Exploring a nanobody against a STAS domain-containing protein

The target is a STAS domain-containing protein from Couchioplanes caeruleus.

Target sequence: MTWSRDGGLLTVFLAGDLDGGVSTALHARLYDLLTADPADKIVLDLAGVPFCDASGARVLTAAHHLATSRGADCRARRAQPSVAWLLRLTHAAHLLALDD

Starting nanobody, numbered sequentially along its chain: QVQLQESGGGLVQAGGSLRLSCAASGNTFGIKMMGWYRQAPGKEREFVAGIHGSSTFYADSVKGRFTISRDNAKNTVYLQMNSLKPEDTAVYYCAAIDLLREKTYWGQGTQVTVSS

Here is the predicted structure of the unmutated complex.
């Protein structure tokens, strides 16, 4: 996970498979980042994510809920089509503003 | 635990057809999504096709040539591969996503080789 900040915009670049092997550590790192440096807008960039399962979807939705509970706008972008399709089969696609 | 058994791979000439099967056994109750991925030597694993209920999804590279289907009574997913090309050569992996356990199960893979 890497990130960049431009004013009130925080962009978080996720990479690799988002599955049960990484979900706990990723959740903790996202929590620390989102709470330590508040932003007005948060973008979860998924271009580097070739696979996401139910564990990965839960981490993304938890980050969205944390951001919105603190008054930030949070969305995702650049999901690969297969990842977007799986996220759409859960509630994650709607929450993260991932359109088909 | 869920076990996935793939079959139907092999060697075929370009333009030919193969049908892959993947049977799921064990504690399959939470398995809602099944699909196929493939990996060619020196390349990353890529999505091929997925099925969840009546919803299907295909990679652009296989649309119109491959058809995924599922027999719920047998807990088996199929991949009908038509108009095969040499670039379809890969190990094909079955995947099953268990929503209750938040876990993905993978098959051992079946080799598909398309000769020109």
């Amino acid at each position: 996970m890497t990130w960049s900040r431009d004013g009130g915009l925080l962009t978080v670049f996720l990479a690799g498979d988002l599955d049960g092997g990484v979900s706990t550590a990723l959740h903790a790192r996202l929590y620390d980042l989102l709470t330590a440096d508040p932003a007005d807008k948060i973008v979860l960039d998924l271009a580097g994510v070739p696979f996401c399962d139910a564990s990965g979807a839960r981490v993304l939705t938890a980050a969205h809920h944390l951001a919105t509970s603190r008054g930030a706008d949070c969305r995702a972008r650049r999901a690969q089509p297969s990842v977007a399709w799986l996220l759409r089969l859960t509630h994650a696609a709607h929450l993260l503003a991932l359109d088909d | 635990q869920v076990q996935l058994q793939e079959s139907g791979g092999g060697l075929v000439q370009a333009g030919g057809s193969l049908r892959l099967s993947c049977a799921a056994s064990g504690n399959t109750f939470g398995i809602k999504m099944m699909g196929w991925y493939r990996q060619a030597p020196g390349k990353e694993r890529e999505f091929v096709a997925g099925i969840h209920g009546s919803s299907t999804f295909y990679a652009d590279s296989v649309k119109g040539r491959f058809t995924i289907s599922r027999d719920n009574a047998k807990n088996t997913v199929y991949l009908q591969m038509n108009s095969l090309k040499p670039e379809d050569t890969a190990v094909y992996y079955c995947a099953a996503i268990d929503l209750l356990r938040e876990k993905t199960y993978w098959g051992q893979g079946t080799q598909v080789t398309v000769s020109s």

None of these binders has been made or assayed, so every structure and outcome here is computed.

The first parent sequence is the starting nanobody. Its T104, in CDR3, rests against target F51 and hydrogen-bonds to target D53. Is binding increased, decreased or unchanged by T104G?

Prediction: Greatly decreased. The model finds no reliable binding arrangement. Glycine has no hydroxyl to offer D53 and loosens the backbone, either of which could explain the loss.

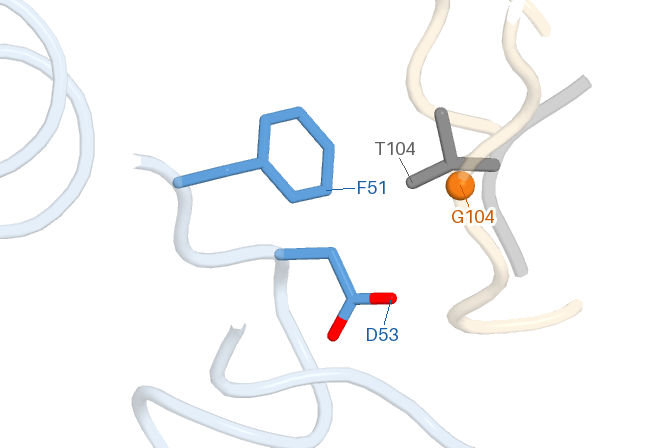
T104G beside target F51 and D53, with the old side chain in gray, the new one in orange and target residues in blue. Here and below, any dashes link polar atoms that lie close in one sampled model; the text counts only contacts that most of the models share.

Binder G50, in CDR2, only grazes target W85. Imagine a candidate that differs only by G50Y. How would its affinity compare?

Prediction: Much higher. Y50 lies against target S82 and W85, while binder S55 trades its hydrogen bond to W85 for packing contact. The ring probably fills space that glycine left empty beside this helix. This candidate becomes the parent sequence.

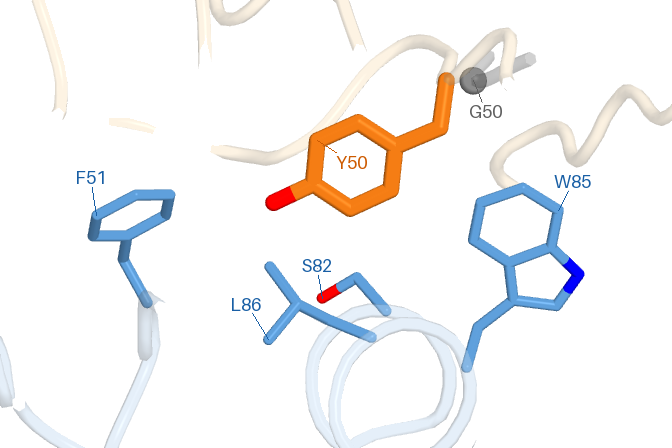
G50Y with target F51, S82, W85 and L86.

Binder L99, in CDR3, brushes target A54 and T90. Does L99F reduce binding?

Prediction: Yes, sharply, and the candidate is set aside. No dependable complex emerges. A rigid ring may fit poorly here, though leucine's faint contacts do little to explain so large an effect.

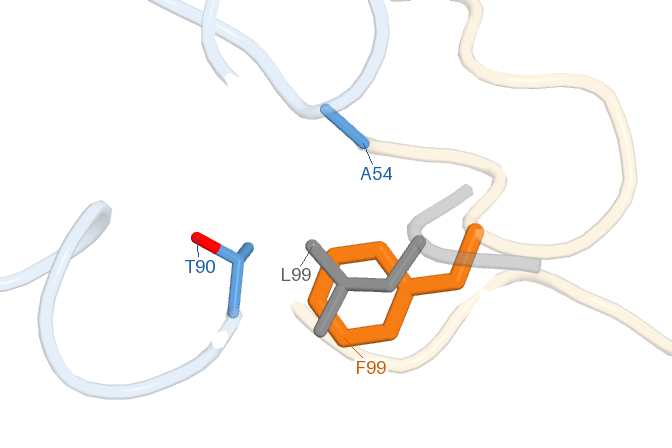
L99F overlaid on the parent's pose, near target A54 and T90.

Binder Y50 sits against target S82 and W85. Could Y50W cost the binder some of its grip?

Prediction: Yes, the grip loosens greatly. The candidate cannot be placed on the target with confidence. Tryptophan's double ring may be too broad for the space tyrosine occupies, and Y50 stays.

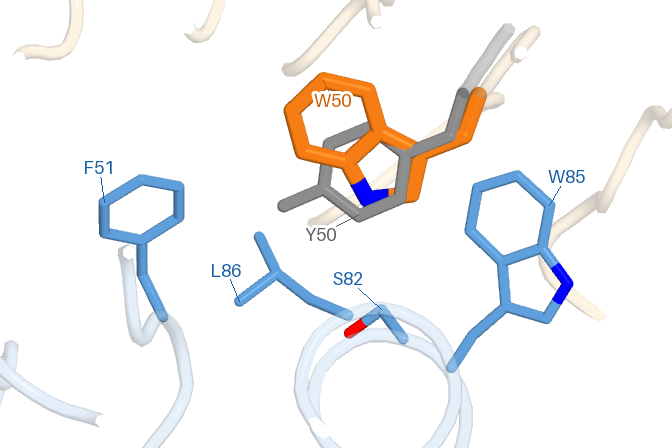
Y50W with target F51, S82, W85 and L86.

Y50F keeps a single ring at the binder position that meets target S82 and W85. If the parent sequence acquires it, which way would binding move?

Prediction: Steeply downward, most likely. Again there is no trustworthy pose, and tyrosine is retained. Only the hydroxyl has gone, which suggests that it matters, although Y50 shows no hydrogen bond to the target that would explain why.

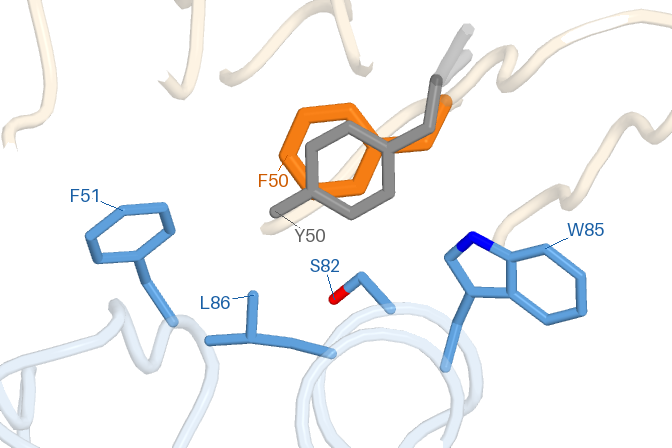
Y50F with target F51, S82, W85 and L86.

Binder S55, in CDR2, leans on target W85. Would the S55D candidate outcompete the parent sequence?

Prediction: Plausibly not; they look evenly matched. D55 leans on W85 too, and its negative charge may simply remain exposed to water. The parent sequence keeps serine.

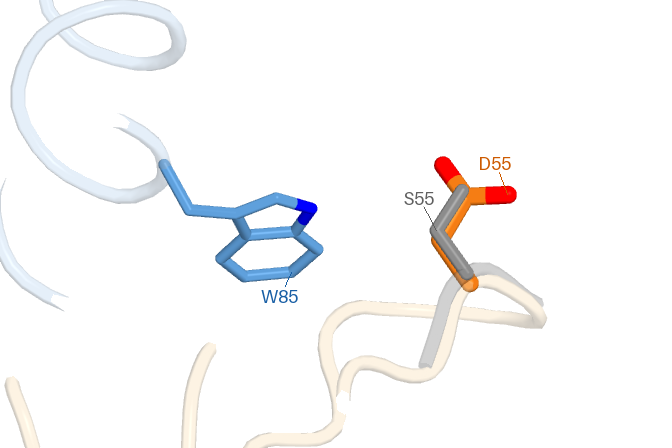
Binder replacement S55D beside target W85.

Binder M33, in CDR1, contacts target W85, L86 and L89. Binder I51, in CDR2, has no lasting target contact, and T104 meets target F51 and D53, hydrogen-bonding to the latter. Is binding increased, decreased or unchanged by M33I/I51V/T104S?

Prediction: Increased. I33 holds W85 and L89 but not L86, V51 grazes W85, and S104 preserves threonine's contacts and hydrogen bond. Binder Y37, in the framework, gains a hydrogen bond to the backbone of target P50, while binder S55 eases off W85. The binder may settle into a better fit, but no single replacement can take the credit. All three enter the parent sequence.

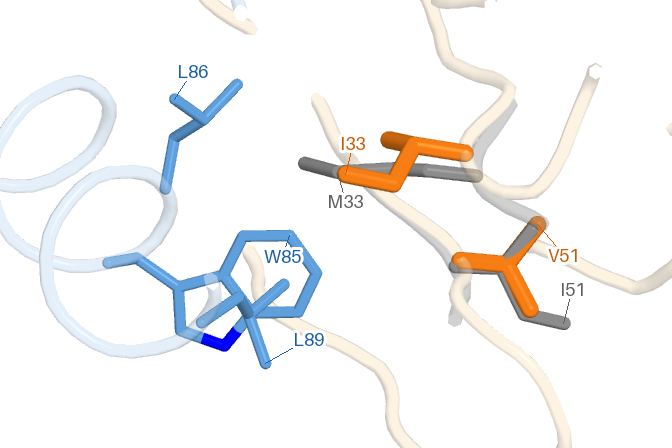
M33I/I51V with target W85, L86 and L89.

Binder K103, in CDR3, makes only glancing contact with target D53. How would the affinity of a K103R candidate compare?

Prediction: Roughly unchanged. Arginine keeps the positive charge and is just as loosely associated with D53, so the interface probably sees little difference. Lysine stays.

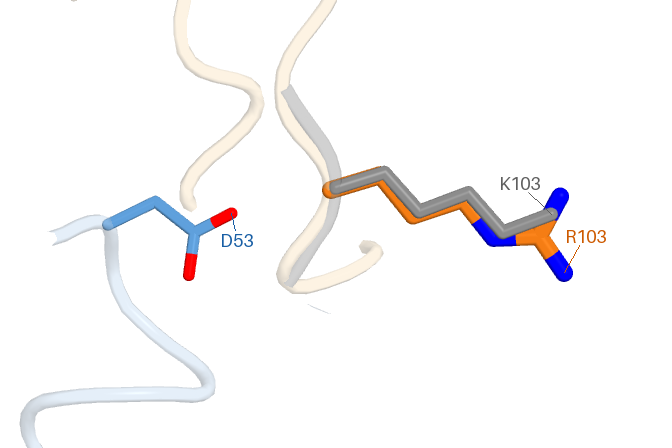
K103R near target D53.

In CDR2, binder Y50 rests on target S82 and W85, and binder F57 covers target P81, S82 and W85. Binder L99 just reaches target A54. Does Y50N/F57Y/L99M reduce binding?

Prediction: Yes, severely, and none of the three is kept. N50 has no persistent target contact, Y57 retains only S82, and M99 picks up L86 and L89. Losing two rings' contact with W85 is a plausible cause, though the individual effects cannot be separated.

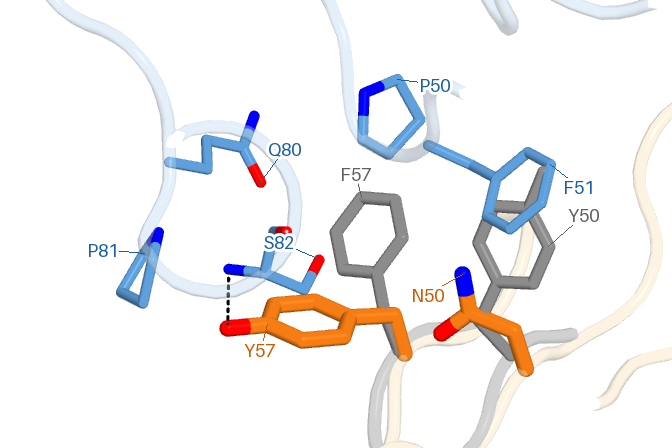
Y50N/F57Y near target P50, F51, Q80, P81 and S82, with the parent overlaid on the candidate's pose.

F57L alters only the binder ring that spans target P81, S82 and W85. Could it weaken the grip?

Prediction: No, the grip tightens. L57 contacts W85 alone, so the contacts do not explain the gain. Perhaps a smaller hydrophobic side chain sits more comfortably against that tryptophan. F57L joins the parent sequence.

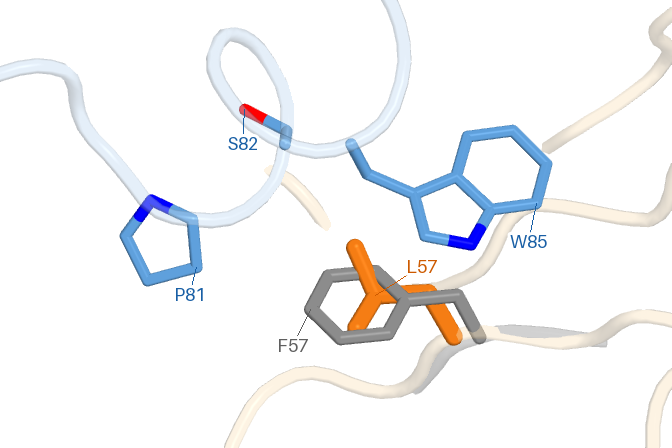
F57L with target P81, S82 and W85.

Binder Y50 lies against target S82 and W85, binder V51 skims W85, and binder L99 skims target A54 and T90. Which way would binding move with Y50R/V51N/L99A?

Prediction: Far downward, most likely. No convincing complex forms in the model, and the parent sequence stands. Given the other replacements of Y50, losing tyrosine is a reasonable suspect, but the other two changes could contribute.

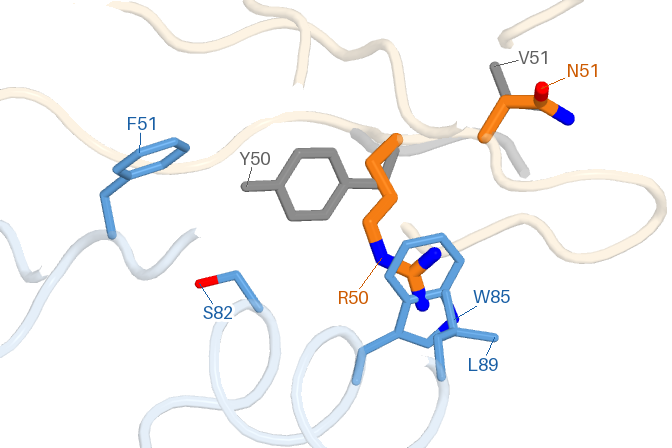
Y50R/V51N overlaid on the parent's pose, with target F51, S82, W85 and L89.

Binder S55 now has only marginal contact with target W85. Would the S55A candidate outcompete the parent sequence?

Prediction: Plausibly not; the two look about equal. Alanine is just as marginal, suggesting that the serine hydroxyl contributes little at this stage. The replacement is not adopted.

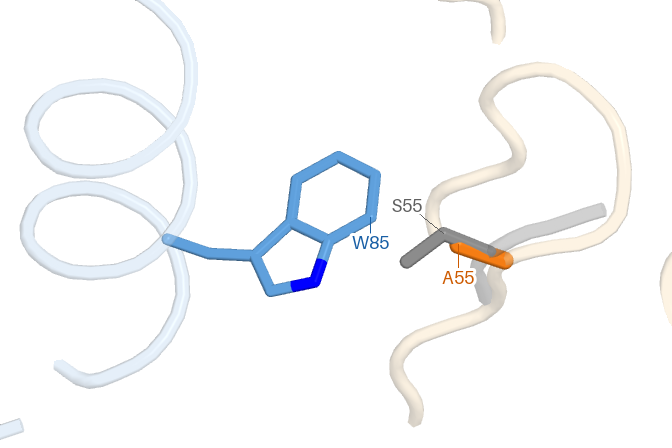
Binder replacement S55A near target W85.

Binder V51 sits at the fringe of target W85. Is binding increased, decreased or unchanged by V51H?

Prediction: Essentially unchanged. The larger, more polar histidine also stays at the fringe, so this side chain probably points mostly away from the interface. Valine remains.

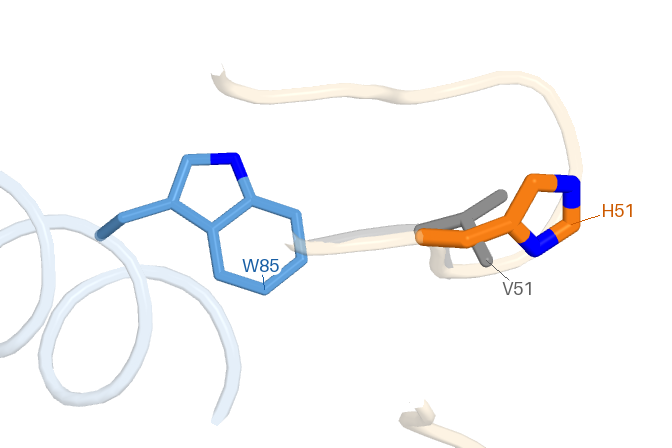
V51H near target W85.

In CDR3, binder I97 nestles against target F51, D53 and L86, and binder D98 brushes target A54. Binder S55 brushes target W85. How would the affinity of an S55P/I97V/D98T candidate compare?

Prediction: Much lower, so it is dropped. All three new residues keep their predecessors' partners. However, binder E102 stops packing against target A54 and S55, and gains a backbone hydrogen bond with that serine. CDR3 may have shifted, or proline may strain CDR2, but the cause cannot be pinned on one replacement.

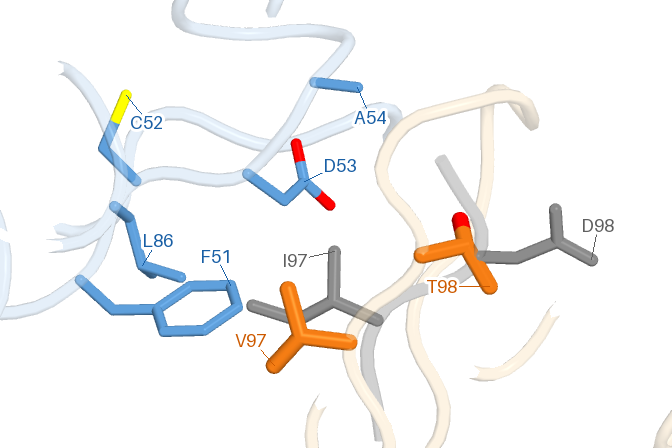
I97V/D98T with target F51, C52, D53, A54 and L86.

Y50R, now by itself, replaces the binder ring that meets target S82 and W85. Does it reduce binding?

Prediction: Yes, drastically, and Y50 is kept. The model gives no credible pose. A flexible, charged side chain probably suits this snug site poorly, and this replacement alone could account for the result with Y50R/V51N/L99A.

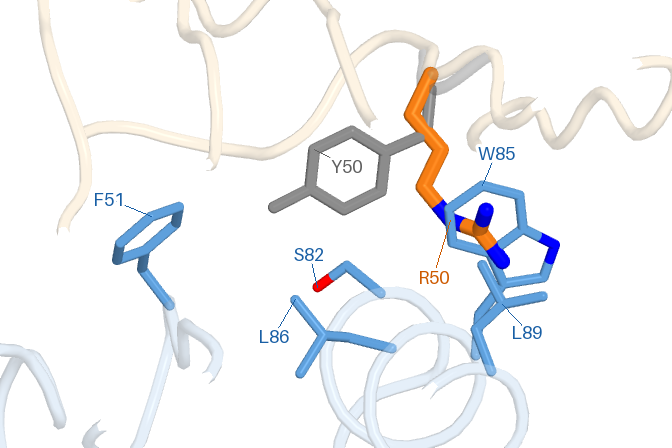
Y50R overlaid on the parent's pose, with target F51, S82, W85, L86 and L89.

Three CDR2 residues of the binder border target W85: Y50, which also contacts target S82; L57, which presses on the tryptophan; and S55, which only grazes it. Could Y50F/S55L/L57Y cost the binder some grip?

Prediction: Yes, a great deal, and the candidate is discarded. F50 contacts W85 and L86 but loses S82, L55 skims W85 and L89, and Y57 meets P81 and W85. Binder I33 loses W85, and binder I97 loses target D53. The added hydrophobic bulk may disturb the fit, although Y50F was already damaging alone in an earlier parent sequence.

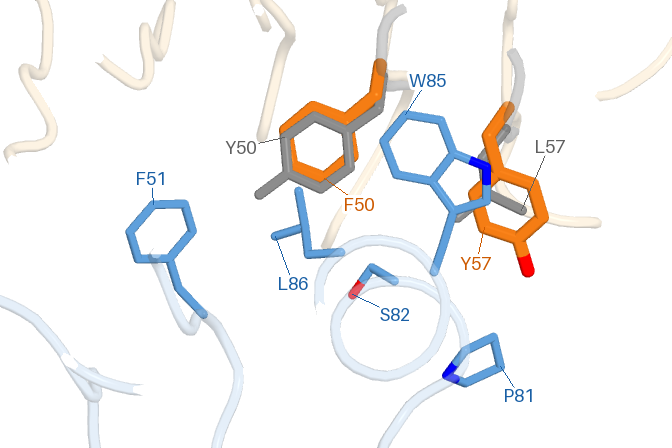
Y50F/L57Y with target F51, P81, S82, W85 and L86.

Binder I33 rests against target W85 and L89. If the parent sequence acquires I33Q, which way would binding move?

Prediction: Sharply downward, most likely, so isoleucine stays. Q33 keeps W85 but loses L89, even as binder Y37 gains a hydrogen bond to target S82 and binder L57 reaches target P81. A polar amide is probably a poor partner for this greasy patch, where both methionine and isoleucine reach L89.

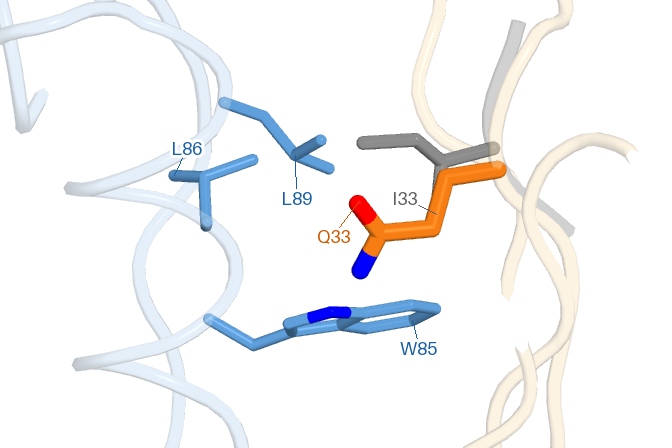
I33Q with target W85, L86 and L89.

The best design overall carries M33I/G50Y/I51V/F57L/T104S. It is predicted to bind far better than the starting nanobody, with a confidently modelled interface.

Final sequence: QVQLQESGGGLVQAGGSLRLSCAASGNTFGIKIMGWYRQAPGKEREFVAYVHGSSTLYADSVKGRFTISRDNAKNTVYLQMNSLKPEDTAVYYCAAIDLLREKSYWGQGTQVTVSS

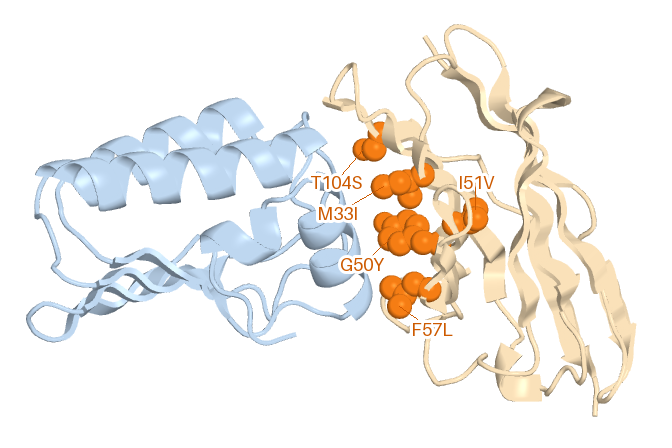
The final complex, with the target in pale blue, the binder in pale orange and side chains that differ from the start as orange spheres.

The predictions favor a closely fitted, largely hydrophobic surface against the target helix bearing S82, W85, L86 and L89. Binder I33, Y50, H52 and L57 gather around W85, with I33 and H52 extending to L89 and framework F47 covering S82. Position 50 does best with tyrosine, position 33 with a nonpolar side chain, and position 57 with leucine rather than phenylalanine.

On the neighboring target loop, F51 is covered by binder Y37, I97, S104 and W106, and I97 also reaches L86. Position 104 appears to need a small hydroxyl-bearing side chain that hydrogen-bonds to target D53. Binder Y37 hydrogen-bonds to the backbone of target P50, and salt bridges join binder R45 to target D17 and binder E102 to target R58, although these three binder positions were never varied.

Binder positions 51, 55 and 103 tolerate the single replacements tried, with no clear predicted gain. The predictions argue against replacing Y50, even with another aromatic residue, and against glycine at 104, phenylalanine at 99 and glutamine at 33.